# Fitting a nanobody to a prophage regulatory protein

A proline sits in a loop of the prophage CP4-57 regulatory protein from Halomonas, offering a small nonpolar ring amid many charged side chains. That loop and the nearby helices formed the site for the nanobody followed here.

Target sequence: MSIDDNEFDEDVVFLTTRDVIAKTGLASTTLQRRRENDPTFPKPVVLSRVGNQNRCIRWVKSEIEEWMRAQMKRREDAFGNVVEGGE

Starting nanobody: QVQLVESGGGLVQAGGSLRLSCAASGFTDDSYITAWYRQAPGKEREWVAAIRIRFGSTKYADSVKGRFTISRDNAKNTVYLQMNSLKPEDTAVYYCYVHADRDYWGQGTQVTVSA

Computed backbone of the complex, before any changes:
């Protein structure tokens, strides 16, 4: 580890749900469905609650990007090779 | 040469525990998700738990939250499903699944929970 720990490019970046919609192009209803029903889609982080309700949720940018890159790899299989487990 | 090898299934009484293992080989990086699915007779296959290998974050189906724990041992390229407080309703064939450049499925391991 370097002696200056403040100069690393290892930032954890949180996104709002609006950021995720913009970044992924998913409609809000589709995002919610994937959040609930898709084991491969990232789980949000709960930063705060009021009573029993999650008042502030965020998404980890690197997880969203990893999910998006997985979609890109599966696209290449469809056009370069036989798709083995696609929809 | 991707291989998924499941183990740990069997017969157990209600309230008991089992640990399933899925050893994965042939992947070139850690940028994938491993999940467990299950299929009971006459029912559709459903997901149970998932772990994002690179980040370690986990998701669980509501029916198993608090009873099942998914974990990884990256040195062994193995994912585990610890199943506690088992119920007859958990009886199913359990499949290891990897979501990567394509879908990879294991052969399945039978879990039977007797009353």
């Amino acid at each position: 580890m370097s002696i200056d720990d403040n100069e690393f490019d290892e930032d954890v970046v949180f996104l709002t749900t609006r950021d995720v919609i913009a970044k992924t192009g998913l409609a809000s209803t589709t995002l919610q469905r994937r959040r609930e029903n898709d084991p491969t889609f990232p789980k949000p982080v709960v930063l705060s609650r009021v009573g029993n309700q999650n008042r502030c949720i965020r998404w980890v940018k690197s997880e969203i990007e990893e999910w998006m890159r997985a979609q890109m790899k599966r696209r290449e299989d469809a056009f370069g090779n036989v798709v083995e487990g696609g929809e | 040469q991707v291989q998924l090898v499941e183990s740990g299934g069997g017969l157990v009484q209600a309230g008991g525990s089992l640990r399933l293992s899925c050893a994965a080989s042939g992947f070139t990086d850690d940028s994938y998700i491993t999940a467990w699915y299950r299929q009971a007779p006459g029912k559709e296959r459903e997901w149970v738990a998932a772990i994002r290998i690179r980040f370690g974050s986990t998701k669980y189906a509501d029916s198993v939250k608090g009873r099942f724990t998914i974990s990884r041992d990256n040195a062994k390229n193995t994912v585990y499903l610890q199943m506690n407080s088992l119920k007859p309703e958990d009886t199913a064939v359990y499949y290891c699944y990897v979501h990567a450049d394509r879908d990879y499925w294991g052969q399945g391991t039978q879990v039977t929970v007797s009353a």

All structures were computed, and every verdict on binding came from a prediction rather than a measurement. Numbering is sequential along each chain, with no antibody scheme applied.

At the start, the binder's W47, A50 and K59 surrounded that proline, the target's P39. Its CDR2 loop also met the target's acidic E63 and E66, while CDR3 gathered around the target's R74. Every mutation below was in the binder.

## Trial 1: D29→P and I33→M

There was reason to expect that D29→P with I33→M made binding much weaker. In CDR1, D29 had formed a salt bridge with target K73, and I33 had rested against target T40. Proline removes the charge and restricts the backbone, while methionine reaches farther than isoleucine. No reliable complex emerged to show which mattered.

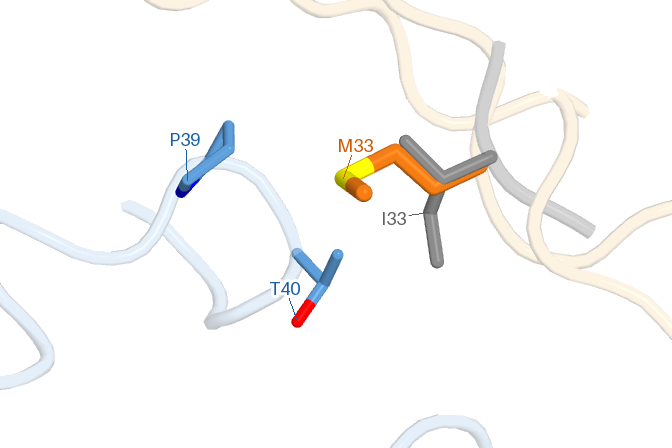
I33→M overlaid on the earlier pose near target P39 and T40, with the old side chain gray, the new one orange and target residues blue. Each close-up shows one of several predicted models, with close polar atoms joined by dashes; the text counts only contacts that most of the models share.

## Trial 2: I33→V and T34→V

Against the starting design, I33→V with T34→V was predicted to give a far better binder. The shorter V33 still touched target T40, and position 34 had no lasting target contact before or after. The contacts therefore did not explain the gain, though the valines may have settled CDR1 internally. Both were carried forward.

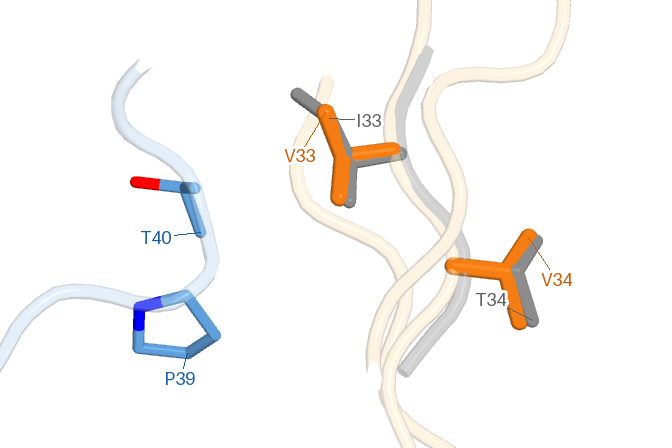
I33→V and T34→V near target P39 and T40.

## Trial 3: S31→K and D103→W

When S31→K and D103→W were introduced, the modelled complex was much weaker. S31 had hydrogen-bonded to target E66, and D103 in CDR3 had paired with the positive charge of target R74. The variant could not be placed with confidence. Lysine might seem suited to a glutamate neighbor, but its length, or tryptophan's removal of the salt bridge, may have outweighed any attraction.

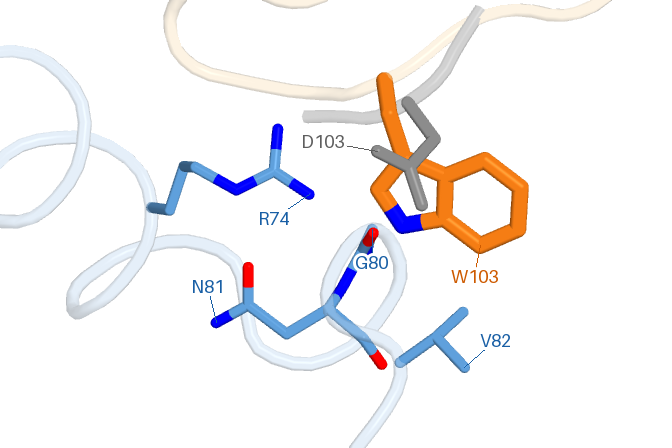
D103→W overlaid on the earlier pose near target R74, N81 and V82.

## Trial 4: S31→T and R52→K

The model said S31→T with R52→K greatly weakened the interface, leaving no trustworthy pose. R52 in CDR2 had hydrogen-bonded to the target's T40 backbone, lain against P42, E63 and E66, and formed a salt bridge with E66. Lysine keeps the charge but lacks arginine's broad, flat hydrogen-bonding tip, a plausible cause. Threonine's extra methyl beside target E66 could also have contributed.

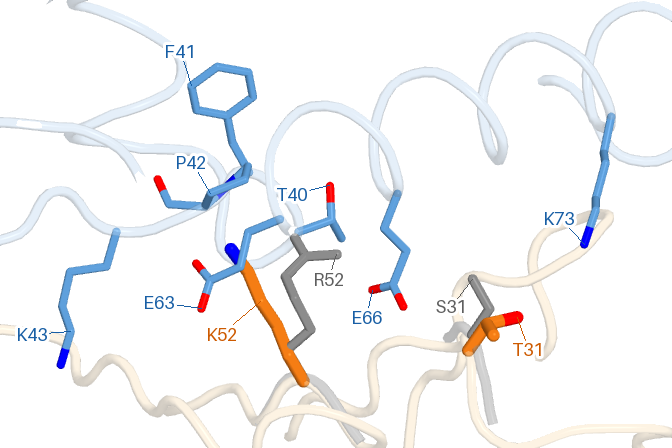
R52→K and S31→T overlaid on the earlier pose near target T40, E63 and E66.

## Trial 5: R52→L and A100→M

Much weaker binding was expected from R52→L with A100→M, and the docking became uncertain. Leucine cannot reproduce arginine's polar bonds to target T40 and E66. A100 in CDR3 had bonded to target R74 through its backbone, an approach that a larger side chain might obstruct.

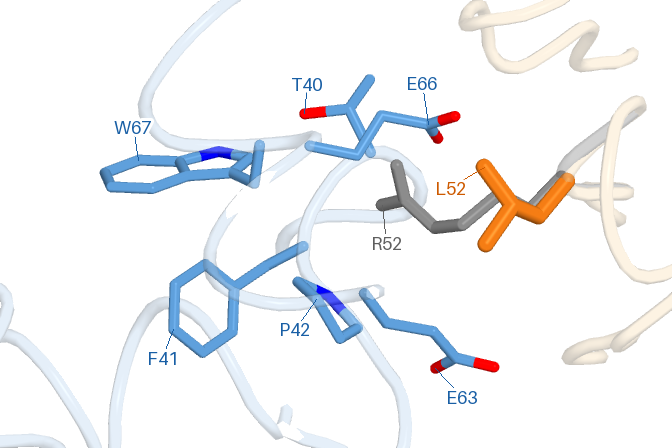
R52→L overlaid on the earlier pose near target T40, P42 and E66.

## Trial 6: R102→L and D103→F

Against the best design so far, R102→L with D103→F was predicted to leave a far poorer binder. R102 had made a salt bridge with target D77 and a backbone hydrogen bond to target R74, which D103 also engaged. No dependable pose remained, probably because hydrophobic side chains erased these matched charges.

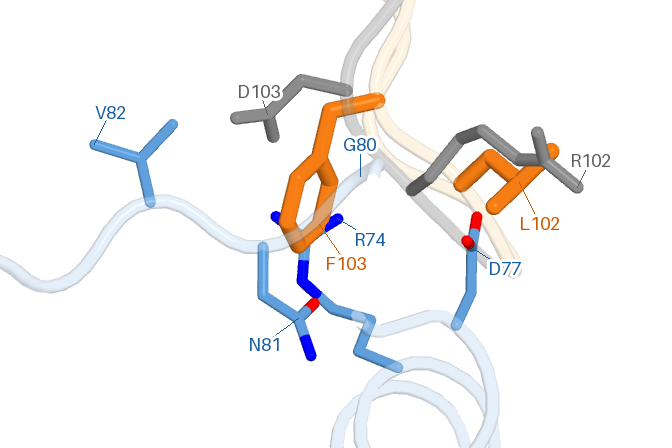
R102→L and D103→F overlaid on the earlier pose near target R74 and D77.

## Trial 7: S31→D and R52→Y

With S31→D and R52→Y in place, the computed complex was far weaker and its geometry unresolved. Both original residues had contacted target E66. The mutations put a negative charge beside that glutamate while removing its positive partner, likely a poor combination.

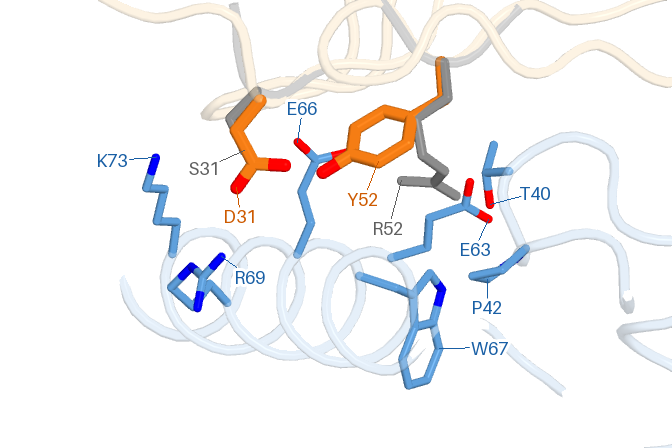
R52→Y and S31→D overlaid on the earlier pose near target E63, E66 and R69.

## Trial 8: Y32→R and R102→E

According to the model, Y32→R with R102→E weakened the interface. Y32 had only grazed target E66, and R32 found no steady partner. E102 kept the backbone bond to target R74 but lost the packing and salt bridge with D77, as might be expected of like charges. Farther away, binder W47 lost its hydrogen bond to the target's N37 backbone.

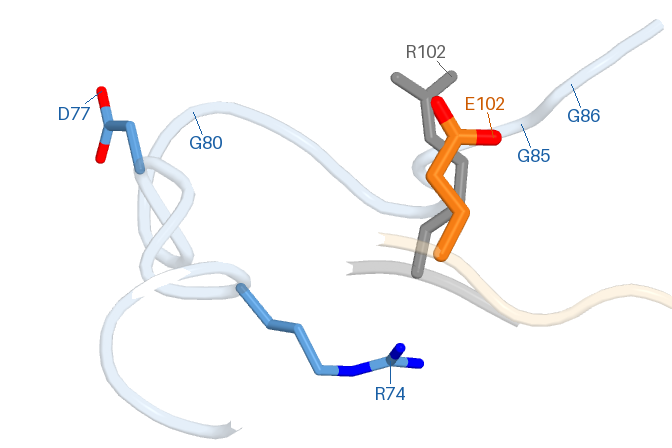
R102→E near target R74 and D77.

## Trial 9: F55→L and A100→P

There were grounds to expect weaker binding from F55→L with A100→P. The F55 ring in CDR2 had covered target S62, E63 and E66, whereas leucine no longer reached S62. P100 nestled against target A70, K73 and R74 but gave up the backbone bond to R74. Binder S31 also let go of target E66, and binder H99 lost its hydrogen bond to R74. The new packing apparently did not compensate.

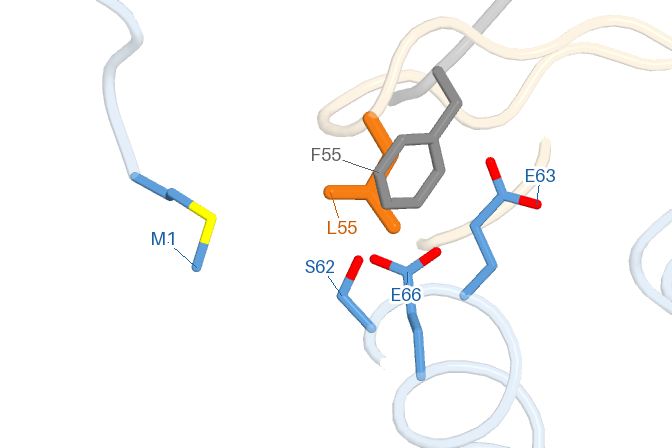
F55→L near target S62, E63 and E66.

## Trial 10: Y32→F and R52→Y

Y32→F with R52→Y was predicted to bind far more poorly than the best design so far, with no convincing placement. Position 32 had been marginal to the interface, so suspicion fell mainly on losing arginine's links to target T40 and E66, though the pair did not isolate it.

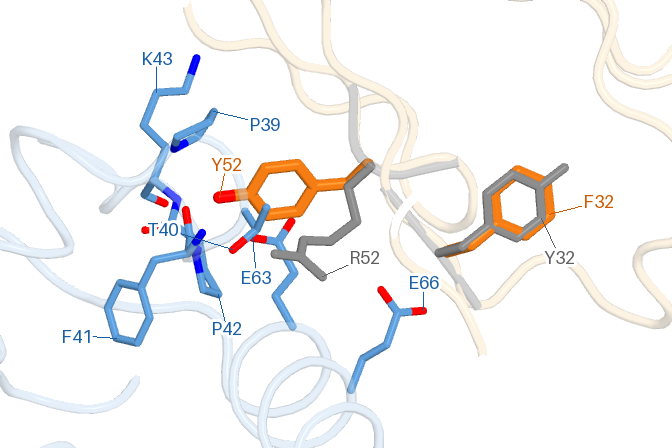
R52→Y and Y32→F overlaid on the earlier pose near target T40, P42 and E66.

## Trial 11: F55→Y and A100→V

When F55→Y and A100→V went in, the predicted complex was much weaker. Tyrosine added a hydroxyl to the ring lying against target S62, E63 and E66, and valine added branching where the backbone met target R74. Either could have crowded a close fit, but the pose was too uncertain to tell.

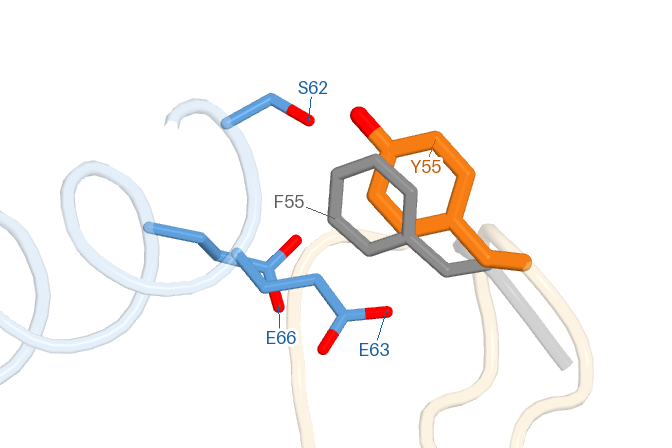
F55→Y overlaid on the earlier pose near target S62, E63 and E66.

## Trial 12: R52→L and K59→I

The model indicated that R52→L with K59→I severely weakened the interface, and it found no reliable arrangement. K59 had hydrogen-bonded to the target backbone at R35, D38 and F41 while touching P39 and K43. Backbone carbonyls welcome donors such as lysine and arginine, so nonpolar replacements probably undid CDR2's hold on the target loop.

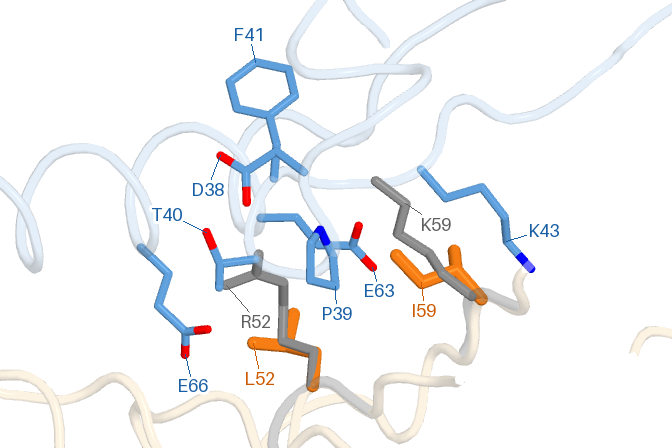
K59→I and R52→L overlaid on the earlier pose near target D38, P39, F41 and E66.

## Trial 13: S31→A and A35→V

There was reason to expect that S31→A with A35→V made binding stronger. A31 gave up the hydrogen bond to target E66 but stayed against it. A35 had only brushed target P39, and the larger valine made proper contact with the ring. Binder Y37 lost its own contact with P39, while binder D101 gained one with target K73.

A better nonpolar fit around the proline was a plausible explanation, although neither mutation was tested alone. Both were carried forward.

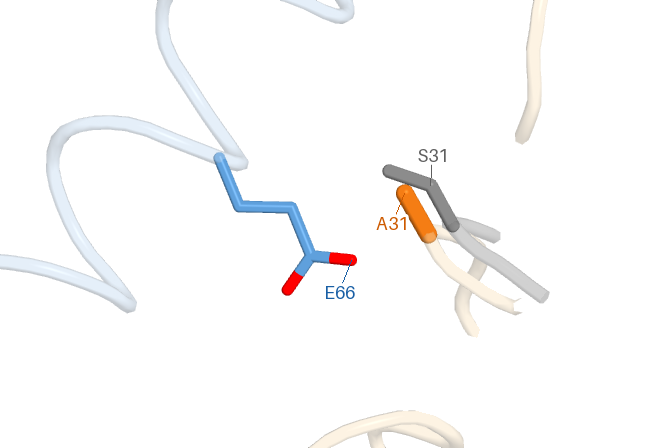
S31→A near target E66.

## Trial 14: Y32→F and R102→Q

Against the updated best design, Y32→F with R102→Q was predicted to leave a poorer binder. F32 gained packing against target E66 and A70. However, Q102 merely skimmed target R74, losing arginine's backbone bond there and its contact with D77. In CDR1, D29 lost its salt bridge to target K73, and A31 parted from E66. These losses seemed to outweigh the gain.

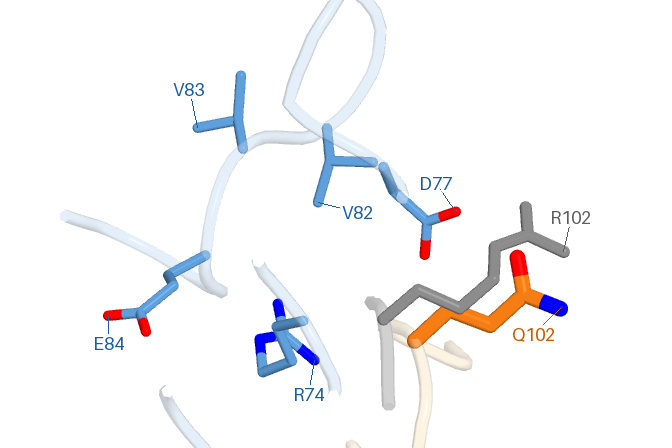
R102→Q near target R74 and D77.

## Trial 15: D101→G and R102→V

Once D101→G and R102→V were introduced, the modelled complex was weaker. D101 had leaned on target K73, and R102 on target D77, but their replacements made only glancing contacts. Binder H99 gained packing against target A70, yet the binder lost its backbone bonds to R74, its salt bridge to K73 and R52's contact with P42. A looser CDR3 may have shifted the whole nanobody.

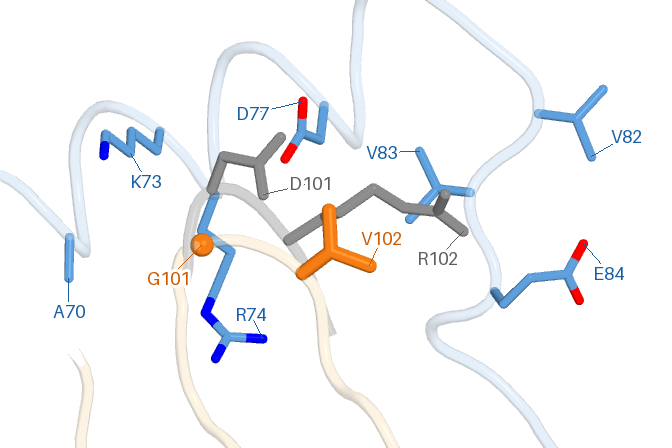
D101→G and R102→V near target K73, R74 and D77.

## Trial 16: R102→I and D103→T

The model said R102→I with D103→T sharply weakened the interface. The backbone bond and salt bridge these positions had made with target R74 gave way to faint contacts there and along the target's tail. Binder D29, R52 and A100 also lost links to target K73, P42 and R74, respectively, again suggesting that CDR3 helped position the other loops.

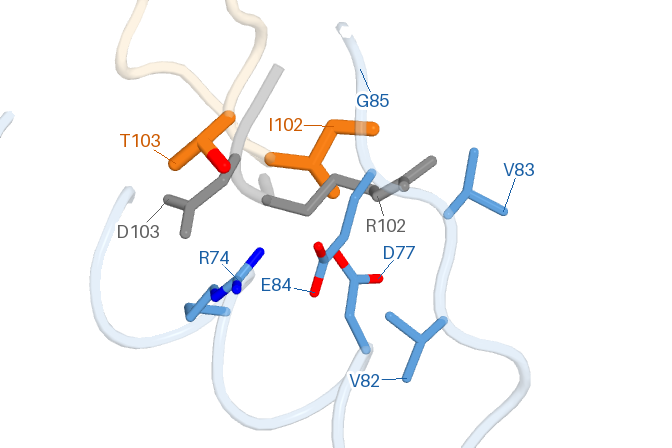
R102→I and D103→T near target R74, D77 and E84.

## The resulting design

The best design overall came from trial 13 and carried S31→A, I33→V, T34→V and A35→V, all in CDR1. It was predicted to bind far better than the start, with a confidently modelled interface.

Final nanobody: QVQLVESGGGLVQAGGSLRLSCAASGFTDDAYVVVWYRQAPGKEREWVAAIRIRFGSTKYADSVKGRFTISRDNAKNTVYLQMNSLKPEDTAVYYCYVHADRDYWGQGTQVTVSA

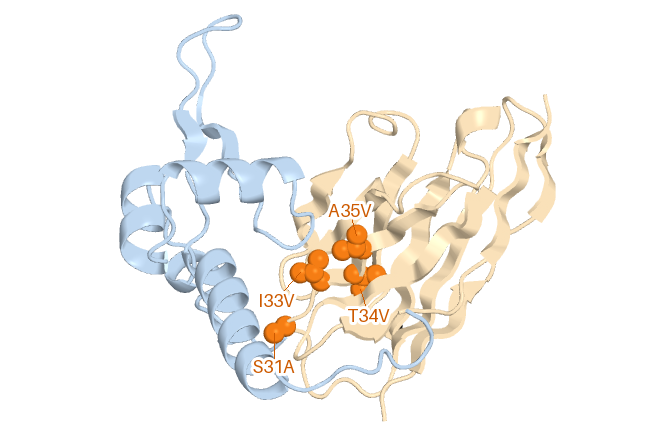
The final complex, with the target pale blue, the binder pale orange and side chains that differ from the start as orange spheres.

## What this target wants

The predictions favored hydrogen-bond donors and nonpolar packing around the target loop: binder K59 reaching the backbone, with V35, W47 and A50 against target P39. Along the acidic helix, they favored arginine at binder position 52, linking target T40 to E66, with phenylalanine at 55 and S57 bonding to target E63. Compact nonpolar residues suited binder positions 31 and 33 to 35.

Around target K73, R74 and D77, the favored binder kept acidic D29 and D103 for salt bridges, H99 and a small A100 for hydrogen bonds to R74, and D101 and R102 for packing.

Because mutations came in pairs, individual blame remained an inference. Still, every pair that replaced binder R52, F55, A100, R102 or D103 was predicted to bind worse. The predictions argued most consistently against trading the charged contacts for hydrophobic bulk.